Designing a minibinder against S-adenosylmethionine tRNA ribosyltransferase

A surface that mixes charged side chains, exposed backbone and small hydrophobic patches poses a chemical problem: a binder must cover the nonpolar parts while compensating polar groups for the water they lose. The site studied here, on S-adenosylmethionine tRNA ribosyltransferase from Micrococcales, was such a surface, and a 94-residue minibinder met it with two helices.

Target sequence: MSDDTQQTPAAPHSKVDDASIAATIIDLLSQRADTSSICPSDAARAVGGDHWRDLMDDTRRVARRLVAEGRVQITQGGEVVDPTEARGPIRIRWARED

Starting binder: MLRQIFNRYLRAFEDVYREFLRLFRDILRREPDPRRRRQQLDQLRQLFEGIFRAAFEDFEYALEKEGLGGEHRAIRLMYQVFQDYVRRIRRLMP

In silico complex, binder last:
């Protein structure tokens, strides 16, 4: 539980984890049509496999940061929503003007 | 609490389905080539089956966050909702 764990990578896991999640969101969006979207669990699974549930809060937080950076938007039912007001399942898409 | 979360996700499934129908109808209107149309409809179906699955998984996660992960009847009922929507979009395919 300490910082001297037996894990293969010794890198600073909190920074790498967020960067990995962000890169994964961008990569998944790049693999799909420009108008497509992904769910947070798509990114969480790509990063964490069967442990994706443990990554869901981090994935949503990283998605909100990407919204603040102007890179993505969060939608519900195909409509862009304020990420701080959204309740229930969301999807993530490239930022664009509707 | 449980009822509120369950109803939120019922609405979410219906909203996703309505979005699917809009995109499905757009493809039928805008793609005259039958081969391209079938390909696009299949891609849309596969995408939305994944979205319905993710909505169900998000419901499970939402229950776990509230200490309701043991509500097996509610989880089973929402799984049936998920399956019903997947069946609906499959029935629309040629």
């Amino acid at each position: 539980m300490s910082d001297d764990t037996q894990q293969t990578p010794a890198a600073p896991h909190s920074k790498v984890d967020d960067a990995s999640i962000a890169a994964t969101i961008i990569d998944l969006l790049s693999q799909r049509a420009d108008t497509s979207s992904i769910c947070p669990s798509d990114a969480a699974r790509a990063v964490g496999g069967d442990h994706w549930r443990d990554l869901m809060d981090d994935t949503r937080r990283v998605a909100r940061r990407l919204v603040a950076e102007g890179r993505v938007q969060i939608t519900q039912g195909g409509e862009v929503v304020d990420p701080t007001e959204a309740r229930g399942p969301i999807r993530i898409r490239w930022a664009r003007e509707d | 609490m449980l009822r509120q979360i369950f109803n939120r996700y019922l609405r979410a499934f219906e909203d996703v389905y309505r979005e699917f129908l809009r995109l499905f109808r757009d493809i039928l209107r805008r793609e005259p080539d039958p081969r391209r149309r079938r390909q696009q409809l299949d891609q849309l179906r596969q995408l939305f089956e994944g979205i319905f699955r993710a909505a169900f998984e998000d419901f499970e996660y939402a229950l776990e966050k509230e200490g309701l992960g043991g509500e097996h009847r509610a989880i089973r009922l929402m799984y049936q909702v998920f399956q019903d929507y997947v069946r609906r979009i499959r029935r629309l395919m040629p």

All structures and outcomes were computed, with variants ranked by a predicted interface score rather than by experiment. Each variant was made from, and compared with, the best binder so far, called the parent sequence.

(1) The first substitution was R to E at position 8, in helix 1, where arginine had rested against target G88 and the like-charged R87. Predicted affinity fell sharply. No reliable complex was modelled, so contacts could not explain why removing an apparent repulsion hurt.

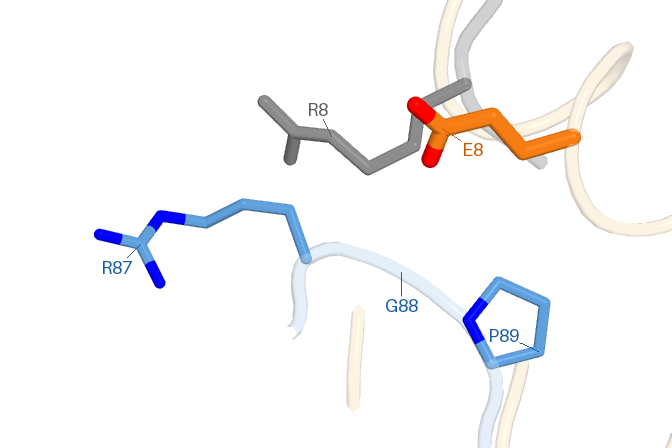
R to E at position 8 near target R87, G88 and P89, with the old side chain gray, the new one orange and target residues blue. Only one of the repeated predictions is pictured each time, with dashes for its possible hydrogen bonds; the text counts only contacts that most of the models share.

(2) R to W at position 8 was paired with Y to N at position 9, replacing residues that had covered the target loop from R87 to P89. The variant ranked far worse and could not be placed with confidence. Lost loop packing was a plausible cause, though neither substitution was isolated.

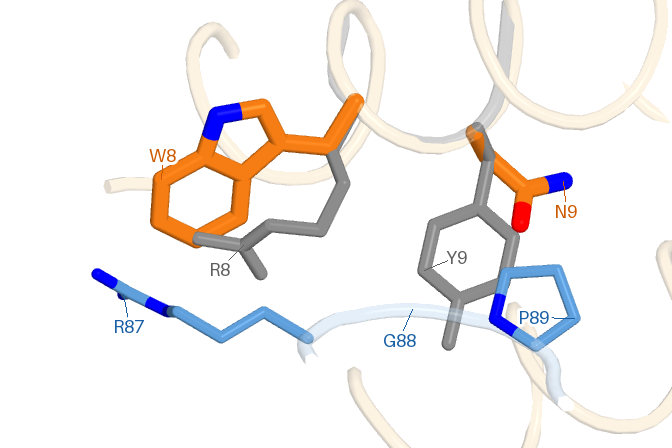
R to W at position 8 and Y to N at position 9, overlaid on the parent pose near target R87, G88 and P89.

(3) R to E at position 8 returned alongside three helix 2 substitutions: F to Y at position 48, I to F at position 51 and D to E at position 58. Binder F48 had grazed target R91, I51 had lain against it, and D58 had paired with target R60 and touched P89. This combination ranked better and became the parent sequence. E8 formed a salt bridge with target R87, Y48 made no lasting contact, and F51 spread over target S37, I38, C39 and R91. E58 touched target M56 and hydrogen-bonded to the side chain and backbone of S41, perhaps owing to its longer reach. No single substitution could be credited, but the effect of E8 evidently depended on its companions.

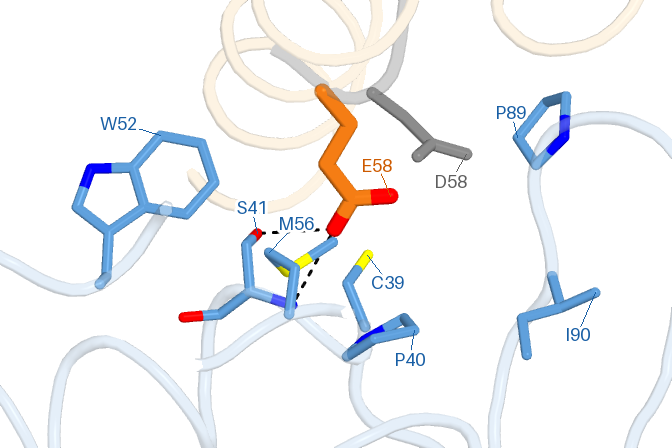
D to E at position 58, with target residues including S41, M56 and P89.

(4) The next variant combined Y to V at position 9, F to V at position 51, E to K at position 57 and Y to F at position 61. On the target, the old residues had respectively touched P89; the patch around C39; R45 and W52; and W52, R53, M56 and D57. It was far inferior by the score, with no dependable binding geometry. The small valines may have left gaps, and lysine may have repelled target R45.

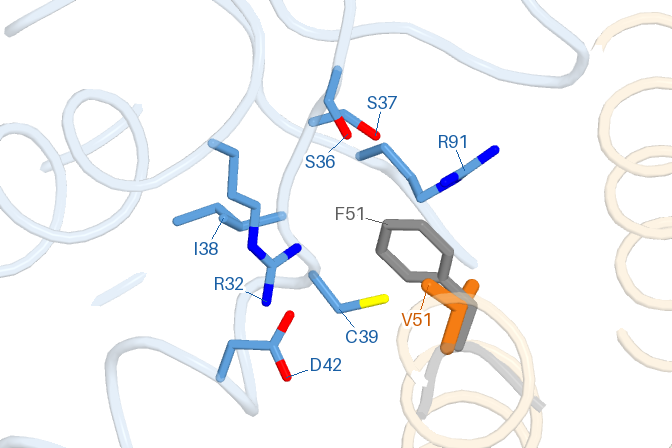
F to V at position 51, overlaid on the parent pose near target S37, I38, C39 and R91.

(5) E to R at position 8 and E to H at position 58 replaced the partners of target R87 and S41. Predicted affinity fell steeply, and the binder's position became uncertain. Because the starting binder had accommodated R8, suspicion fell more on the lost carboxylate at position 58.

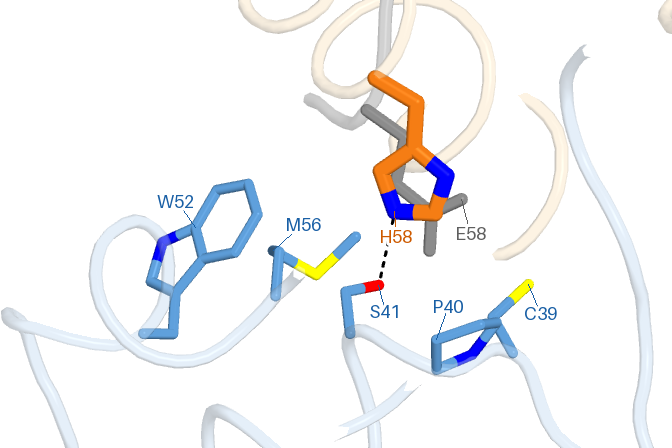
E to H at position 58 beside target C39, P40, S41, W52 and M56.

(6) Four substitutions came together: Y to F at position 9, A to I at position 12, E to K at position 58 and E to H at position 64. Binder Y9 and A12 had touched target P89, E58 had held S41, and E64 had paired with R53. The result ranked far worse and yielded no credible complex. Crowding at the proline or the loss of two acids facing an arginine-rich surface could have contributed.

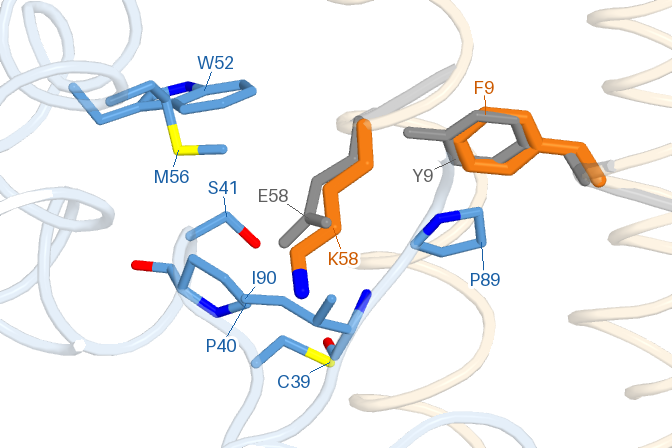
E to K at position 58 and Y to F at position 9, overlaid on the parent pose near target S41, M56 and P89.

(7) E to T at position 58 accompanied Y to V at position 61. The glutamate had bonded to target S41, while the tyrosine had covered W52, R53 and M56 and bonded to D57. A large fall in predicted affinity followed, leaving the pose unresolved. Both replacements were short and branched, probably a poor match for either the reach required or the helix.

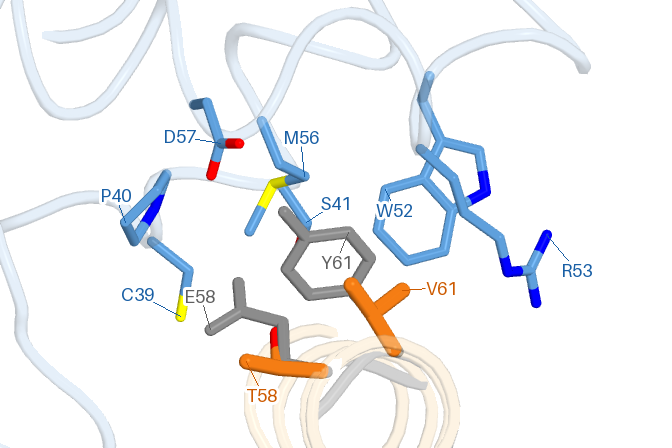
E to T at position 58 and Y to V at position 61, overlaid on the parent pose near target S41, W52, M56 and D57.

(8) M to D at position 1 altered a terminal residue with no persistent target contact. The ranking was essentially unchanged, and the parent sequence was retained. Aspartate also found no partner, as expected outside the interface.

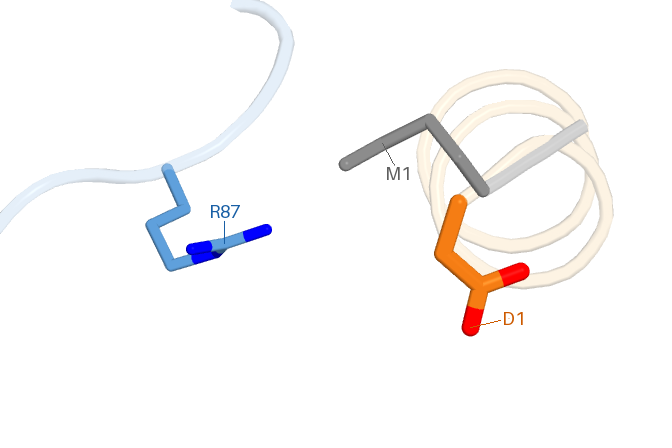
M to D at position 1, shown with target R87.

(9) K to Y at position 65 replaced a helix 2 lysine that had formed a salt bridge with target D57. Predicted affinity held about level, so the substitution was not kept. Tyrosine hydrogen-bonded to the same aspartate, while helix 1 gained contacts and binder F51 lost some; these changes may have balanced.

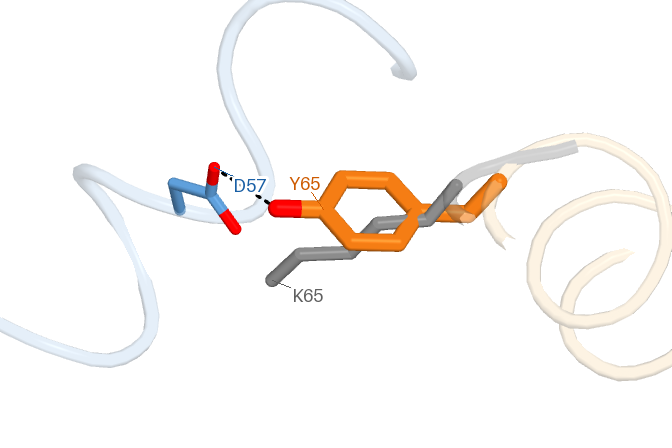
K to Y at position 65 beside target D57.

(10) Another variant carried Q to M at position 4, A to I at position 54, E to M at position 57 and Y to R at position 61. Binder Q4 had brushed target R87, A54 had touched C39, E57 had paired with R45, and Y61 had covered the patch around M56. It proved far inferior by the score, and no trustworthy pose emerged. Possible causes included crowding at C39, the lost salt bridge and a positive charge near target R53.

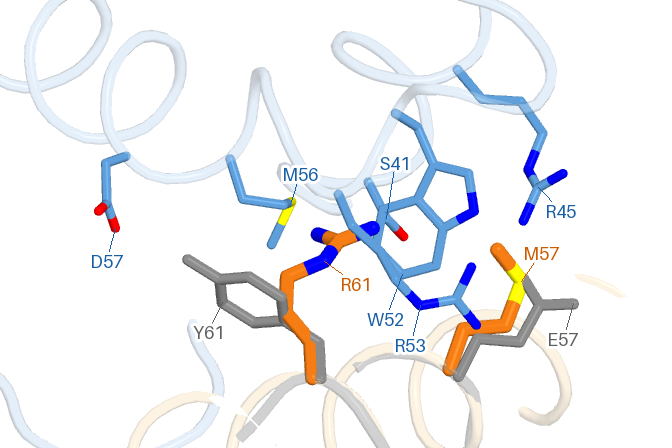
Y to R at position 61 and E to M at position 57, overlaid on the parent pose near target R45, W52, R53 and M56.

(11) E to M at position 58 changed only the residue that had bonded to target S41 and touched M56. Predicted affinity fell greatly. Methionine still reached M56 but made no hydrogen bonds, and the contacts from binder Y61 to target W52 and from binder E64 to target R53 disappeared. Similar length was apparently insufficient without the carboxylate, consistent with the variants bearing histidine, lysine or threonine here.

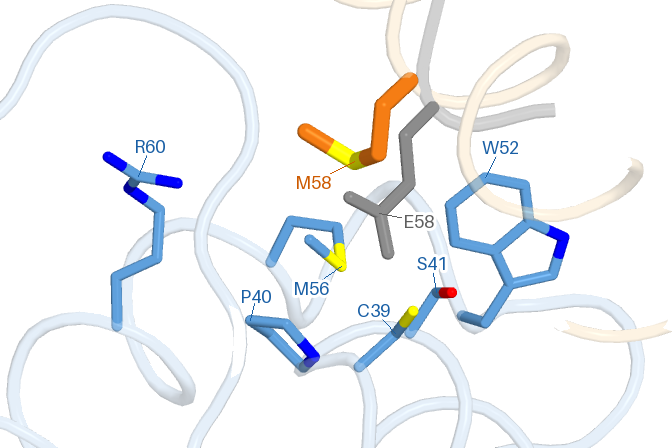
E to M at position 58, with target residues including S41, W52 and M56.

(12) L to E at position 47 was combined with Y to F at position 61, both in helix 2. Leucine had leaned on target R32, and the tyrosine hydroxyl had bonded to D57. Predicted affinity rose, and both substitutions entered the parent sequence. E47 formed a salt bridge with R32 and a hydrogen bond with target S36, while F61 kept the ring contacts with target W52, R53 and M56. The hydroxyl thus seemed dispensable, although the gain could not be assigned to either change.

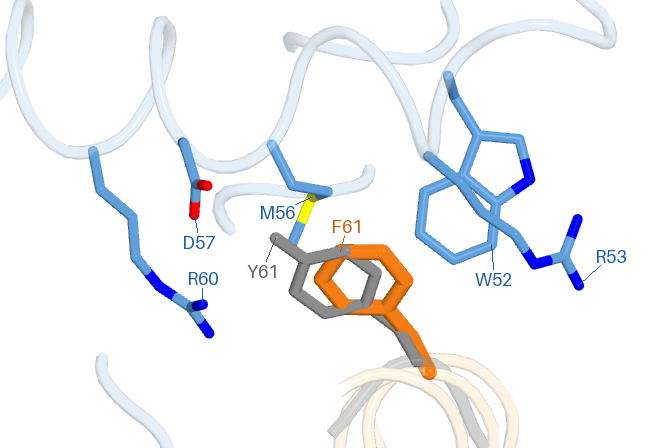
Y to F at position 61 among target W52, R53, M56, D57 and R60.

(13) E to K at position 64 reversed the charge of a residue paired with target R53. This variant ranked worse. Lysine made no stable contact, and the lost salt bridge, perhaps compounded by repulsion, was the likely reason.

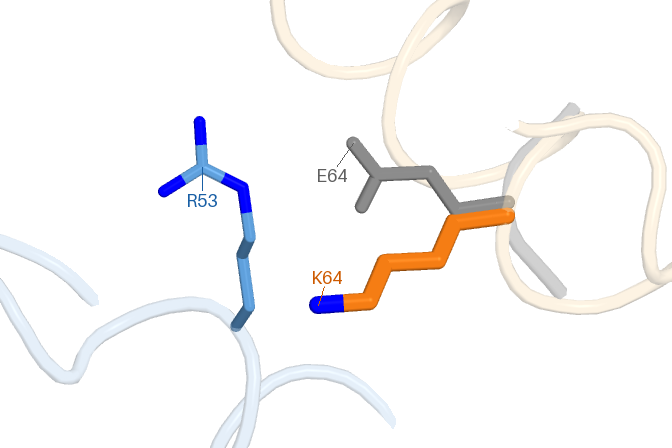
E to K at position 64 near target R53.

(14) F to Q at position 51 exchanged a ring that had contacted target R32, S37, I38, C39 and R91 for an amide. Superior by the score, this variant became the parent sequence. Glutamine hydrogen-bonded to target D42 and R91, suggesting that a group able to both donate and accept suited this polar patch. Helix 1 gained contacts with target S36, G77 and P89, although binder E47 lost its bond to S36 and A54 no longer touched C39.

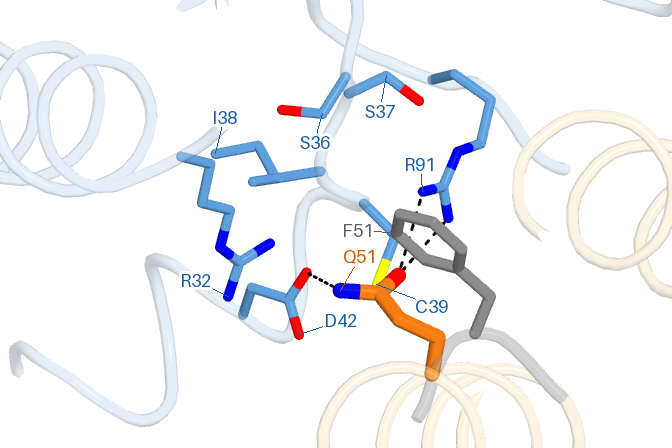
F to Q at position 51, with target residues including C39, D42 and R91.

(15) E to W at position 57 replaced a glutamate that had paired with target R45 and touched W52. The variant ranked about equally and was not adopted. Tryptophan lay against both residues, while binder F61 regained target W52 and binder E64 regained target R53, possibly offsetting the missing salt bridge.

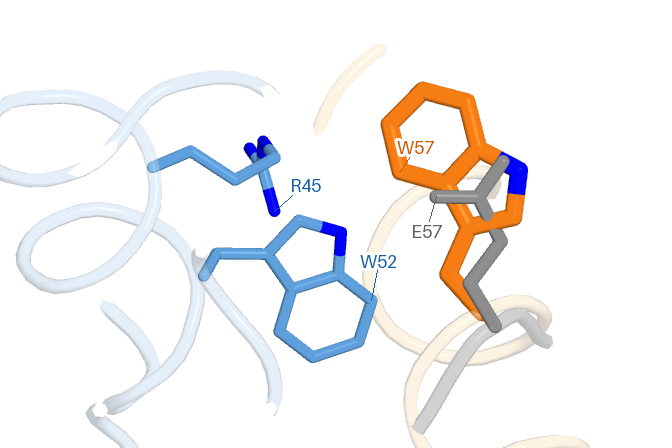
E to W at position 57 beside target R45 and W52.

(16) Q to R at position 4, R to M at position 22, E to D at position 47 and E to N at position 64 were made together. Binder Q4 and E64 had only skimmed target R87 and R53, whereas R22 had hydrogen-bonded to T35 near the like-charged R96, and E47 had paired with R32. Predicted affinity scarcely moved, and the parent sequence stood. R4 met target R87 despite their shared charge, M22 touched T35, and D47 and N64 had no steady partners. The lost interactions may have been minor, or offset by relief of the repulsion from R96.

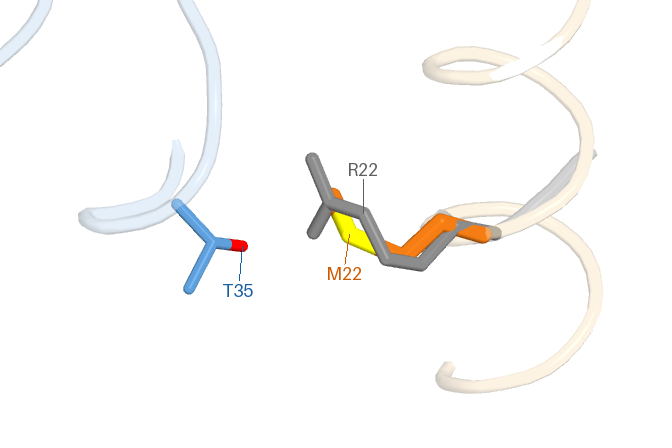
R to M at position 22 beside target T35.

Variant 14 was the best overall, ranking far better than the starting binder, with a confidently predicted interface. It differed from the start in carrying E8, E47, Y48, Q51, E58 and F61.

Final binder: MLRQIFNEYLRAFEDVYREFLRLFRDILRREPDPRRRRQQLDQLRQEYEGQFRAAFEEFEFALEKEGLGGEHRAIRLMYQVFQDYVRRIRRLMP

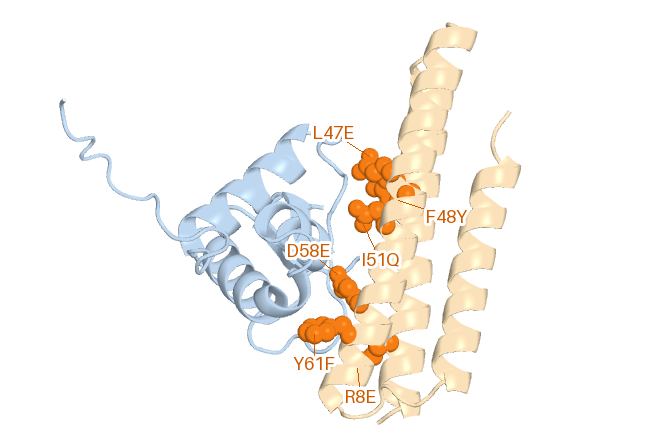
The whole final complex, with the target pale blue, the binder pale orange and side chains that differ from the start as orange spheres.

The predictions most clearly favored glutamate at binder position 58, hydrogen-bonded to target S41, and glutamine at position 51, linking target D42 and R91. The better-ranked binders also placed an aromatic ring at position 61 against target R53 and M56, and kept Y9 and the small A12 against target P89, although this evidence came from combined substitutions. Acids at binder positions 8, 19, 47 and 57 complemented the target's arginines, but E8 was disfavored when introduced alone, and the salt bridges at 47 and 57 appeared replaceable. Position 65 accepted lysine or tyrosine opposite target D57. The predictions argued against removing the carboxylate at 58, placing lysine at 64 and, less certainly, putting small side chains at 9 or 61.